Client: The target is the intermembrane phospholipid transport system binding protein MlaB, from Gammaproteobacteria.

Target sequence: MSESLSWMQTGDTLALSGELDQDVLLPLWEMREEAVKGVTCIDLSRVSRVDTGGLALLLHLIDLAKKQGNNVTLQGVNDKVYTLAKLYNLPADVLPR

Starting nanobody: QVQLVESGGGMVQPGGSLRLSCAASGFTLSDSLSSWVRRAPGKGPEWVSTIYGSGSLYNYADSVKGRFTISRDNAKNTLYLQMNSLKPEDTALYYCAAFAFDQMRVHWGQGTQVTVSS

This is the structural model for those sequences.
């Protein structure tokens, strides 16, 4: 069974928890505009895995926040998530150095 | 019914140029994560380039950087790959792939053949 995806905004940080995979994205996708309102940072420290769909959702949230006037940075990207994001073609300029 | 159809392949001499197209139907490319992937004879798939939604996020494999340009025409719902300074090593079957949010799935085309030979 896939793990649920949950999110919480604290201040200007949107924290994601669980799996970012195509089977569990729909609730966050439906709430995407509210979830990124005022957000300048997305925290991935509690995300256990990312697939292509999860990566696409992350990029969409970053783009959506930019359209709202906010630049978003990622934090909490561990080595496993970083490696999977590179394998799934995440652009290097959206990953922390 | 979701479909990706590649075109624009063919034979070209080294140093030449080709422009590949990938026409999407059944979903909107502008909100997708779209990629070009190629498969050379006797080799596994090799990621070539990716572009996301607005076009501001894109990347290329080192082997094609500076020679290939990914782009998208949202009005035509079509992904492109402009290939310049082609080399024999670029000979491959080129596929487009896209993740579509209205399907929550990755979709693949059937591929278009590019042959670079002297």
């Amino acid at each position: 069974m896939s793990e649920s995806l949950s999110w919480m905004q604290t201040g200007d940080t949107l924290a994601l928890s669980g799996e970012l995979d195509q089977d569990v994205l729909l609730p966050l996708w439906e709430m995407r505009e509210e979830a990124v309102k005022g957000v300048t940072c997305i925290d991935l420290s509690r995300v256990s895995r990312v697939d292509t769909g999860g990566l696409a959702l992350l990029l969409h949230l970053i783009d959506l926040a930019k359209k709202q006037g906010n630049n978003v940075t990622l934090q909490g990207v561990n080595d496993k998530v970083y490696t999977l994001a590179k394998l799934y073609n995440l652009p290097a300029d959206v990953l922390p150095r | 019914q979701v479909q990706l159809v590649e075109s624009g392949g063919g034979m070209v001499q080294p140093g030449g140029s080709l422009r590949l197209s990938c026409a999407a139907s059944g979903f909107t490319l502008s909100d997708s994560l779209s990629s070009w992937v190629r498969r050379a004879p006797g080799k596994g798939p090799e990621w070539v380039s990716t572009i996301y939604g607005s076009g501001s996020l894109y990347n290329y494999a080192d082997s094609v950087k500076g020679r290939f340009t990914i782009s998208r025409d949202n009005a035509k719902n079509t992904l492109y790959l402009q290939m310049n300074s082609l080399k024999p090593e670029d000979t491959a079957l080129y596929y487009c792939a896209a993740f579509a949010f209205d399907q929550m799935r990755v979709h693949w085309g059937q591929g278009t053949q590019v042959t670079v030979s002297s």

Consultant: Every structure and binding outcome here is predicted, and none is measured.

Client: Numbering sequentially along each chain, what does S54D/F101L do to the nanobody?

Consultant: It is predicted to diminish binding. In the starting binder, Ser54 in CDR2 grazes target Asp63, while Phe101 in CDR3 lies against target Trp29, Ala56, Leu57 and His60. The candidate cannot be placed reliably, so neither change can be singled out. The start remains our reference.

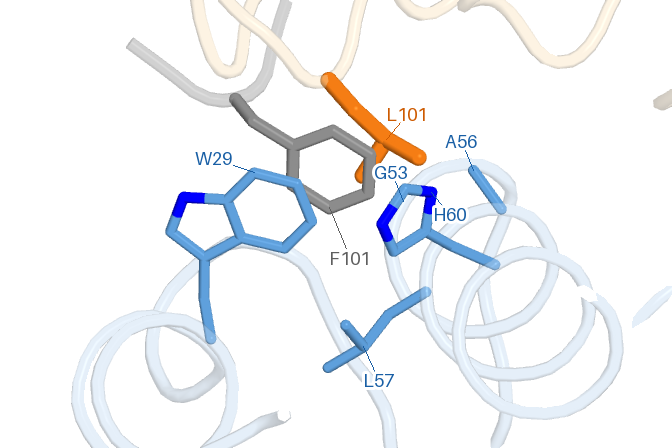
F101L beside target Trp29, Ala56, Leu57 and His60, with the old side chain gray, the new one orange and target residues blue. Each close-up shows one of several predicted models, with close polar atoms joined by dashes; the text follows the consensus of the predictions, so the two can differ.

Client: What about Y58R/R105S?

Consultant: That candidate is less likely to bind, by the model. Binder Tyr58 and Arg105 only brush target Pro91 and Gln22, respectively, and no dependable pose emerges after the changes. Such light contacts don't explain the decline.

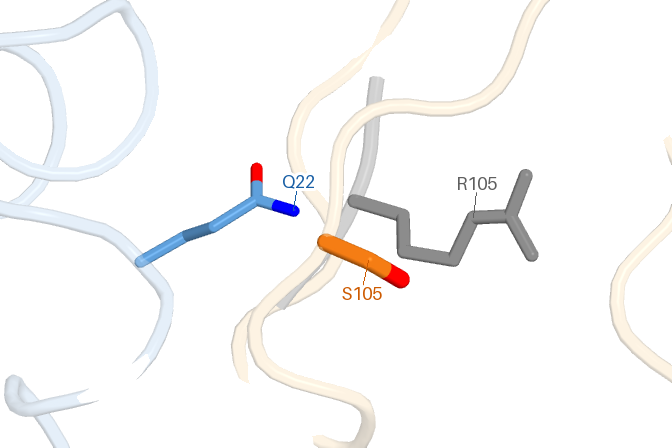
R105S with target Gln22.

Client: And S35W?

Consultant: It is predicted to bind far more tightly and becomes the reference. Binder Ser35 in CDR1 has no steady partner, whereas tryptophan reaches target Thr52 and Tyr88. The large ring probably fills empty space, outweighing a lost contact between framework Trp47 and target Asn89.

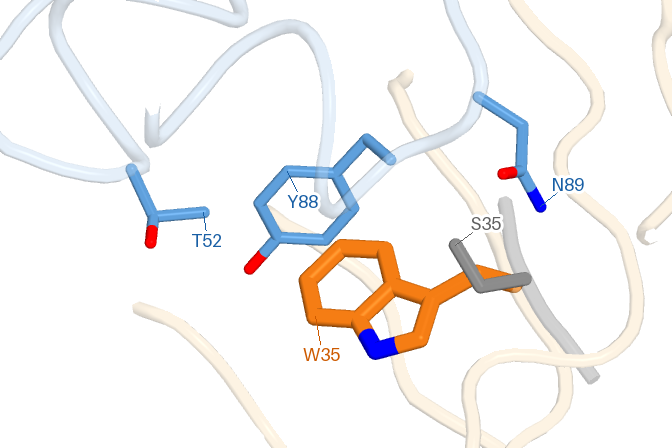
S35W with target Thr52, Tyr88 and Asn89.

Client: How does F99Y/F101L fare?

Consultant: Predicted binding is much weaker. In the reference, CDR3's Phe99 meets target Gln22, Leu25, Gly53 and Ala56, next to the patch under binder Phe101. Altering both rings leaves no trustworthy pose, and this pair cannot separate their effects.

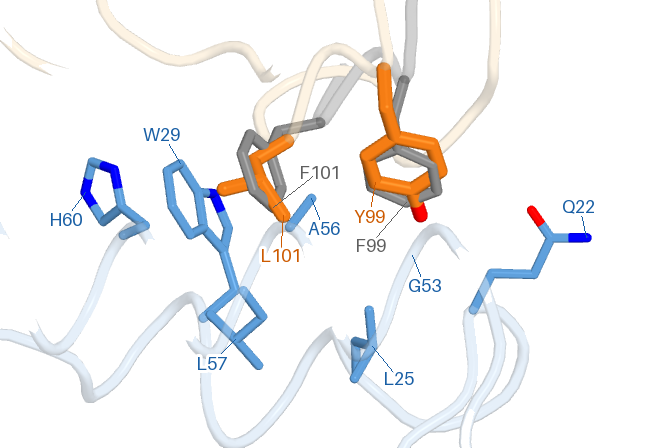
F99Y/F101L with target Gln22, Leu25, Trp29, Ala56 and His60.

Client: What happens with S54T/N59L?

Consultant: The pair is predicted to bind more weakly. Binder Thr54 still hydrogen-bonds to target Asp63, replacing a backbone-mediated bond. However, binder Leu59 loses asparagine's hydrogen bond to the backbone of target Asn89 and finds no stable contact, while binder Trp47 leaves target Leu87. The missing polar link is a plausible cause, though not an isolated one.

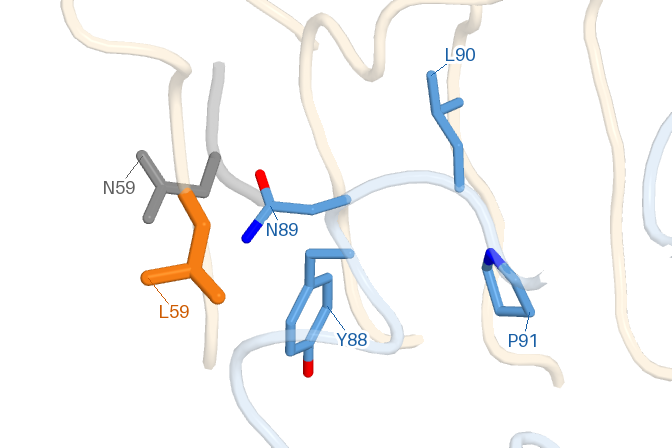
N59L with target Tyr88, Asn89, Leu90 and Pro91.

Client: And D31S/G53R?

Consultant: By the model, it is far less likely to bind. Binder Ser31 gives up aspartate's contact with target His60, and binder Phe99 loses target Leu25. Where binder Gly53 just skims target Asp63, arginine hydrogen-bonds to target His60 but sits near target Lys67. Repulsion between those positive charges may contribute.

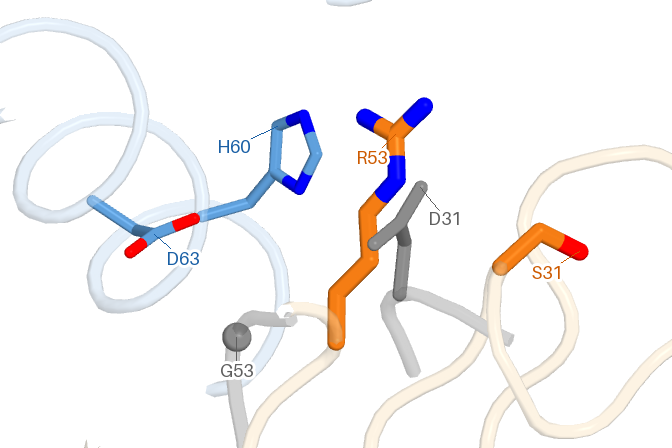
D31S/G53R with target His60 and Asp63.

Client: What does W35L do?

Consultant: It is predicted to diminish binding sharply. Leucine loses target Thr52 and scarcely reaches Tyr88, while binder Phe99 loses target Gln22. New hydrogen bonds from binder Tyr52 and Val106 don't compensate. With both serine and leucine trailing tryptophan, the site seems to need a large ring.

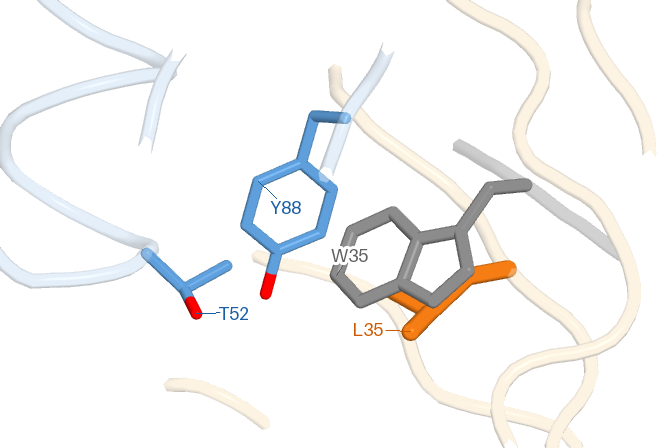
W35L with target Thr52 and Tyr88.

Client: What about F101L alone?

Consultant: Binding is predicted to be far weaker. Phenylalanine's contacts with target Trp29, Ala56, Leu57 and His60 give way to an uncertain placement. A flat ring probably covers this partly aromatic surface better than a smaller, branched side chain.

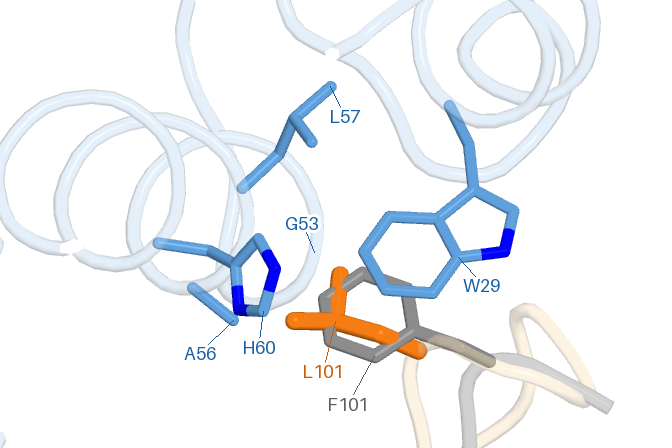
F101L with target Trp29, Ala56, Leu57 and His60.

Client: And F99Y alone?

Consultant: This candidate is much less likely to bind, by the model, and has no reliable pose. Phenylalanine fits against target Gln22, Leu25, Gly53 and Ala56, where an added hydroxyl may lack room or a hydrogen-bond partner.

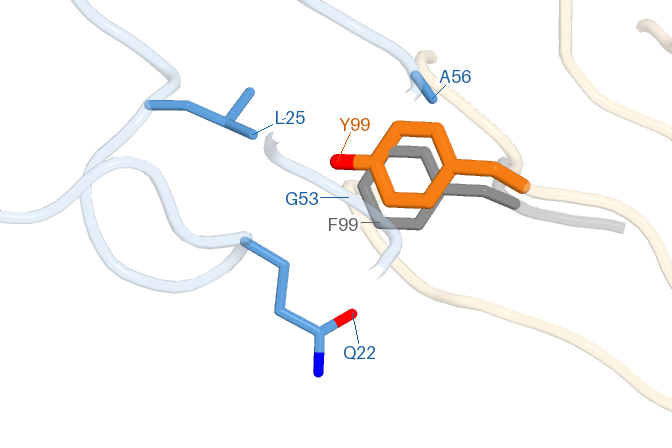
F99Y with target Gln22, Leu25, Gly53 and Ala56.

Client: How about D31N/Y52I?

Consultant: It is predicted to boost binding greatly, and both changes join S35W in the reference. Binder residue 31 moves from target His60 to Trp29. Binder Ile52 keeps tyrosine's contact with target Leu59 but trades Leu90 and Pro91 for His60. Elsewhere, binder Ser32 gains a backbone hydrogen bond with target His60, binder Ser56 bonds to target Asp63, and binder Thr50 meets target Leu90. The loops may settle better against the helix, but neither change earns the credit alone.

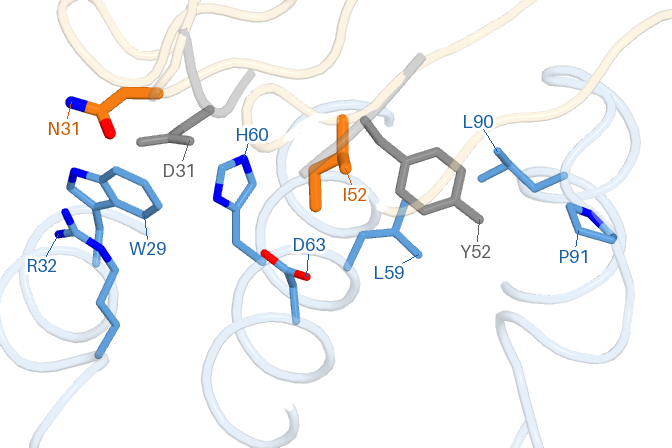
D31N/Y52I with target Trp29, Leu59, His60, Leu90 and Pro91.

Client: What does S56A do?

Consultant: Predicted binding is essentially unchanged, so the reference keeps serine. Alanine loses the hydrogen bond to target Asp63, and binder Leu57 loses target Val94. Both contacts appear dispensable here.

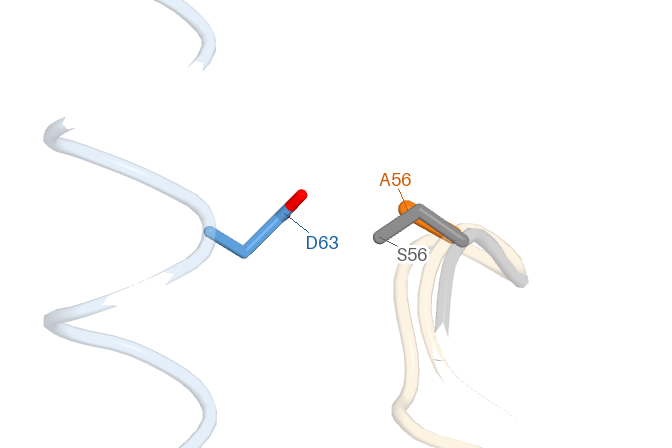
S56A with target Asp63.

Client: And W35S/S56G?

Consultant: It is predicted to bind far more weakly. The changes remove the ring against target Thr52 and Tyr88 and the hydroxyl bonded to target Asp63, leaving the pose unresolved. Earlier single changes point toward the lost tryptophan, although glycine's flexibility could also matter.

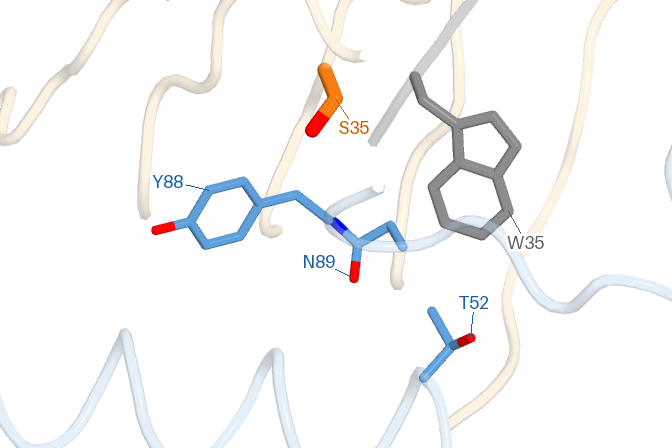
W35S with target Thr52, Tyr88 and Asn89.

Client: How does L57I compare?

Consultant: It is more likely to bind, by the model, and is carried into the reference. This CDR2 residue stays against target Leu59 and loses target Val94, so the contacts don't explain the gain.

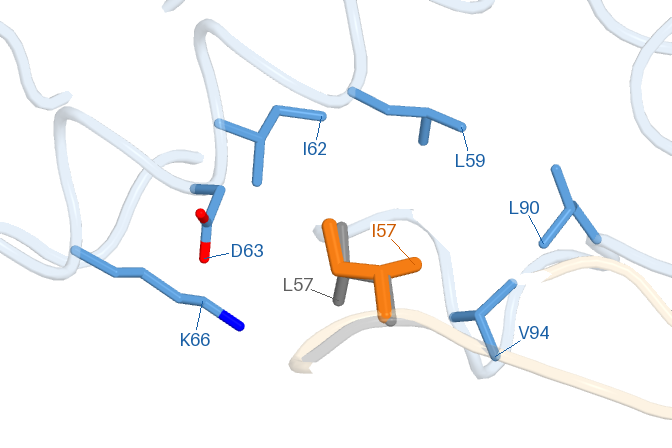
L57I with target Leu59, Ile62, Leu90 and Val94.

Client: What about N59I?

Consultant: The change is predicted to diminish binding. Isoleucine touches target Asn89 and Leu90 but loses Pro91 and the hydrogen bond to Asn89's backbone. Binder Trp47 and Thr50 also lose hydrogen bonds to target Asn89 and Tyr88, respectively. As with leucine earlier, a nonpolar side chain seems poorly suited to this stretch of target backbone.

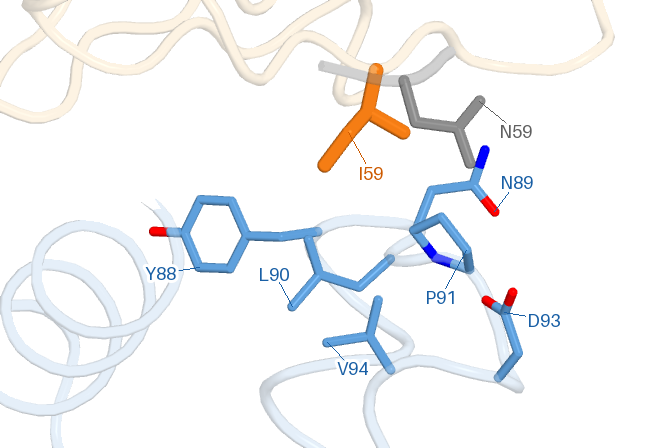
N59I with target Tyr88, Asn89, Leu90 and Pro91.

Client: And S54D by itself?

Consultant: Much weaker binding is predicted. Serine hydrogen-bonds to target Asp63, whereas aspartate brings a like charge beside it. That repulsion probably outweighs a new salt bridge to target Lys67. CDR1 contacts also shift, with binder Ser32 losing its bond to target His60.

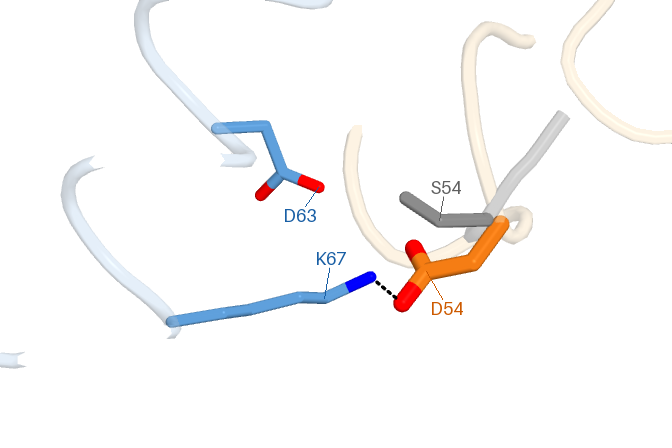
S54D with target Asp63 and Lys67.

Client: What happens with S32D?

Consultant: The model makes it far less likely to bind. The backbone hydrogen bond with target His60 disappears, and aspartate finds no lasting partner. Binder Leu33, Thr50 and Ile52 lose packing against target Leu59, Tyr88 and His60, respectively, suggesting that the larger, charged residue unsettles both loops.

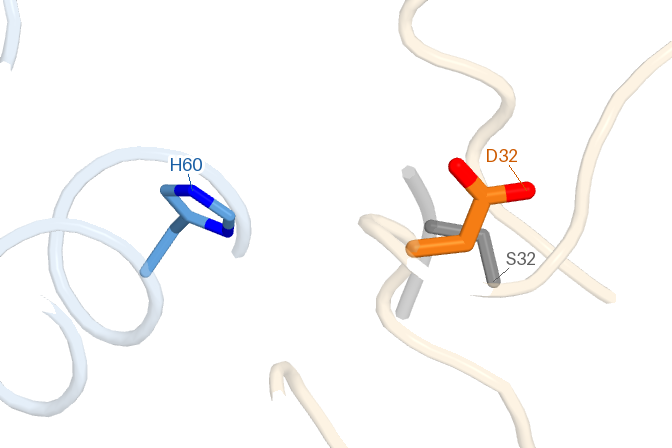
S32D with target His60.

Client: What does F101L do in the current reference?

Consultant: It is predicted to bind more weakly, so phenylalanine stays. Here leucine retains target Trp29, Ala56, Leu57 and His60, but surrounding contacts rearrange: binder Phe99 trades target Leu25 for Thr52, and binder Trp47 loses its hydrogen bond to target Asn89. The penalty is smaller than for F101L alone earlier, perhaps because the rest of the interface now holds the pose.

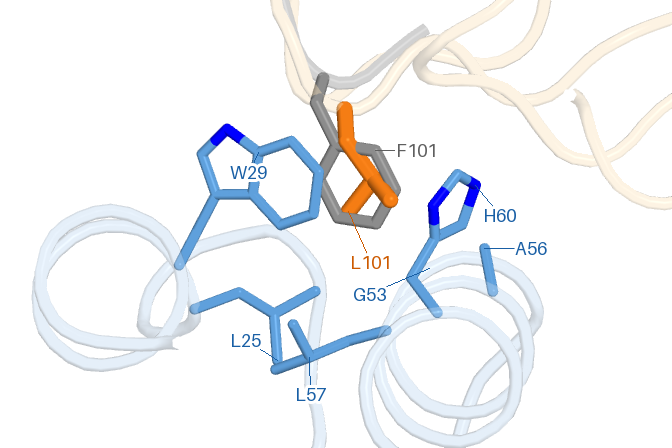
F101L with target Leu25, Trp29, Ala56, Leu57 and His60.

Client: Which candidate is best overall?

Consultant: D31N/S35W/Y52I/L57I, which is predicted to bind far more tightly than the start.

Its sequence: QVQLVESGGGMVQPGGSLRLSCAASGFTLSNSLSWWVRRAPGKGPEWVSTIIGSGSIYNYADSVKGRFTISRDNAKNTLYLQMNSLKPEDTALYYCAAFAFDQMRVHWGQGTQVTVSS

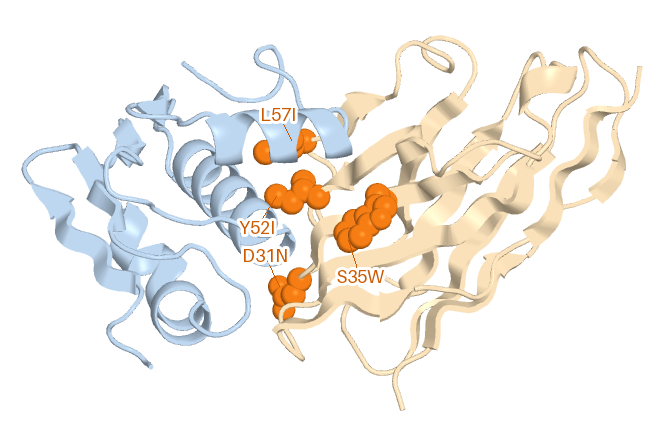
The final complex, with the target pale blue, the binder pale orange and the side chains of D31N/S35W/Y52I/L57I as orange spheres.

Client: What does this target want from a binder?

Consultant: The predictions favor aromatic rings against its helices: binder Trp35 at target Thr52 and Tyr88, binder Phe99 at target Leu25 and Gly53, and binder Phe101 at target Trp29 and His60. They also favor binder Ile57 and Ile52 beside target Leu59, although Ile52 is assessed only together with binder Asn31.

Around that core, they favor small, neutral hydrogen-bonding residues: binder Ser32 for target His60, binder Ser54 for target Asp63, and binder Asn59 for the backbone of target Asn89. Binder position 56 tolerates alanine. The changes they argue against in the binder are smaller side chains at 35 or 101, a hydroxyl at 99, negative charge at 32 or 54, and a nonpolar residue at 59.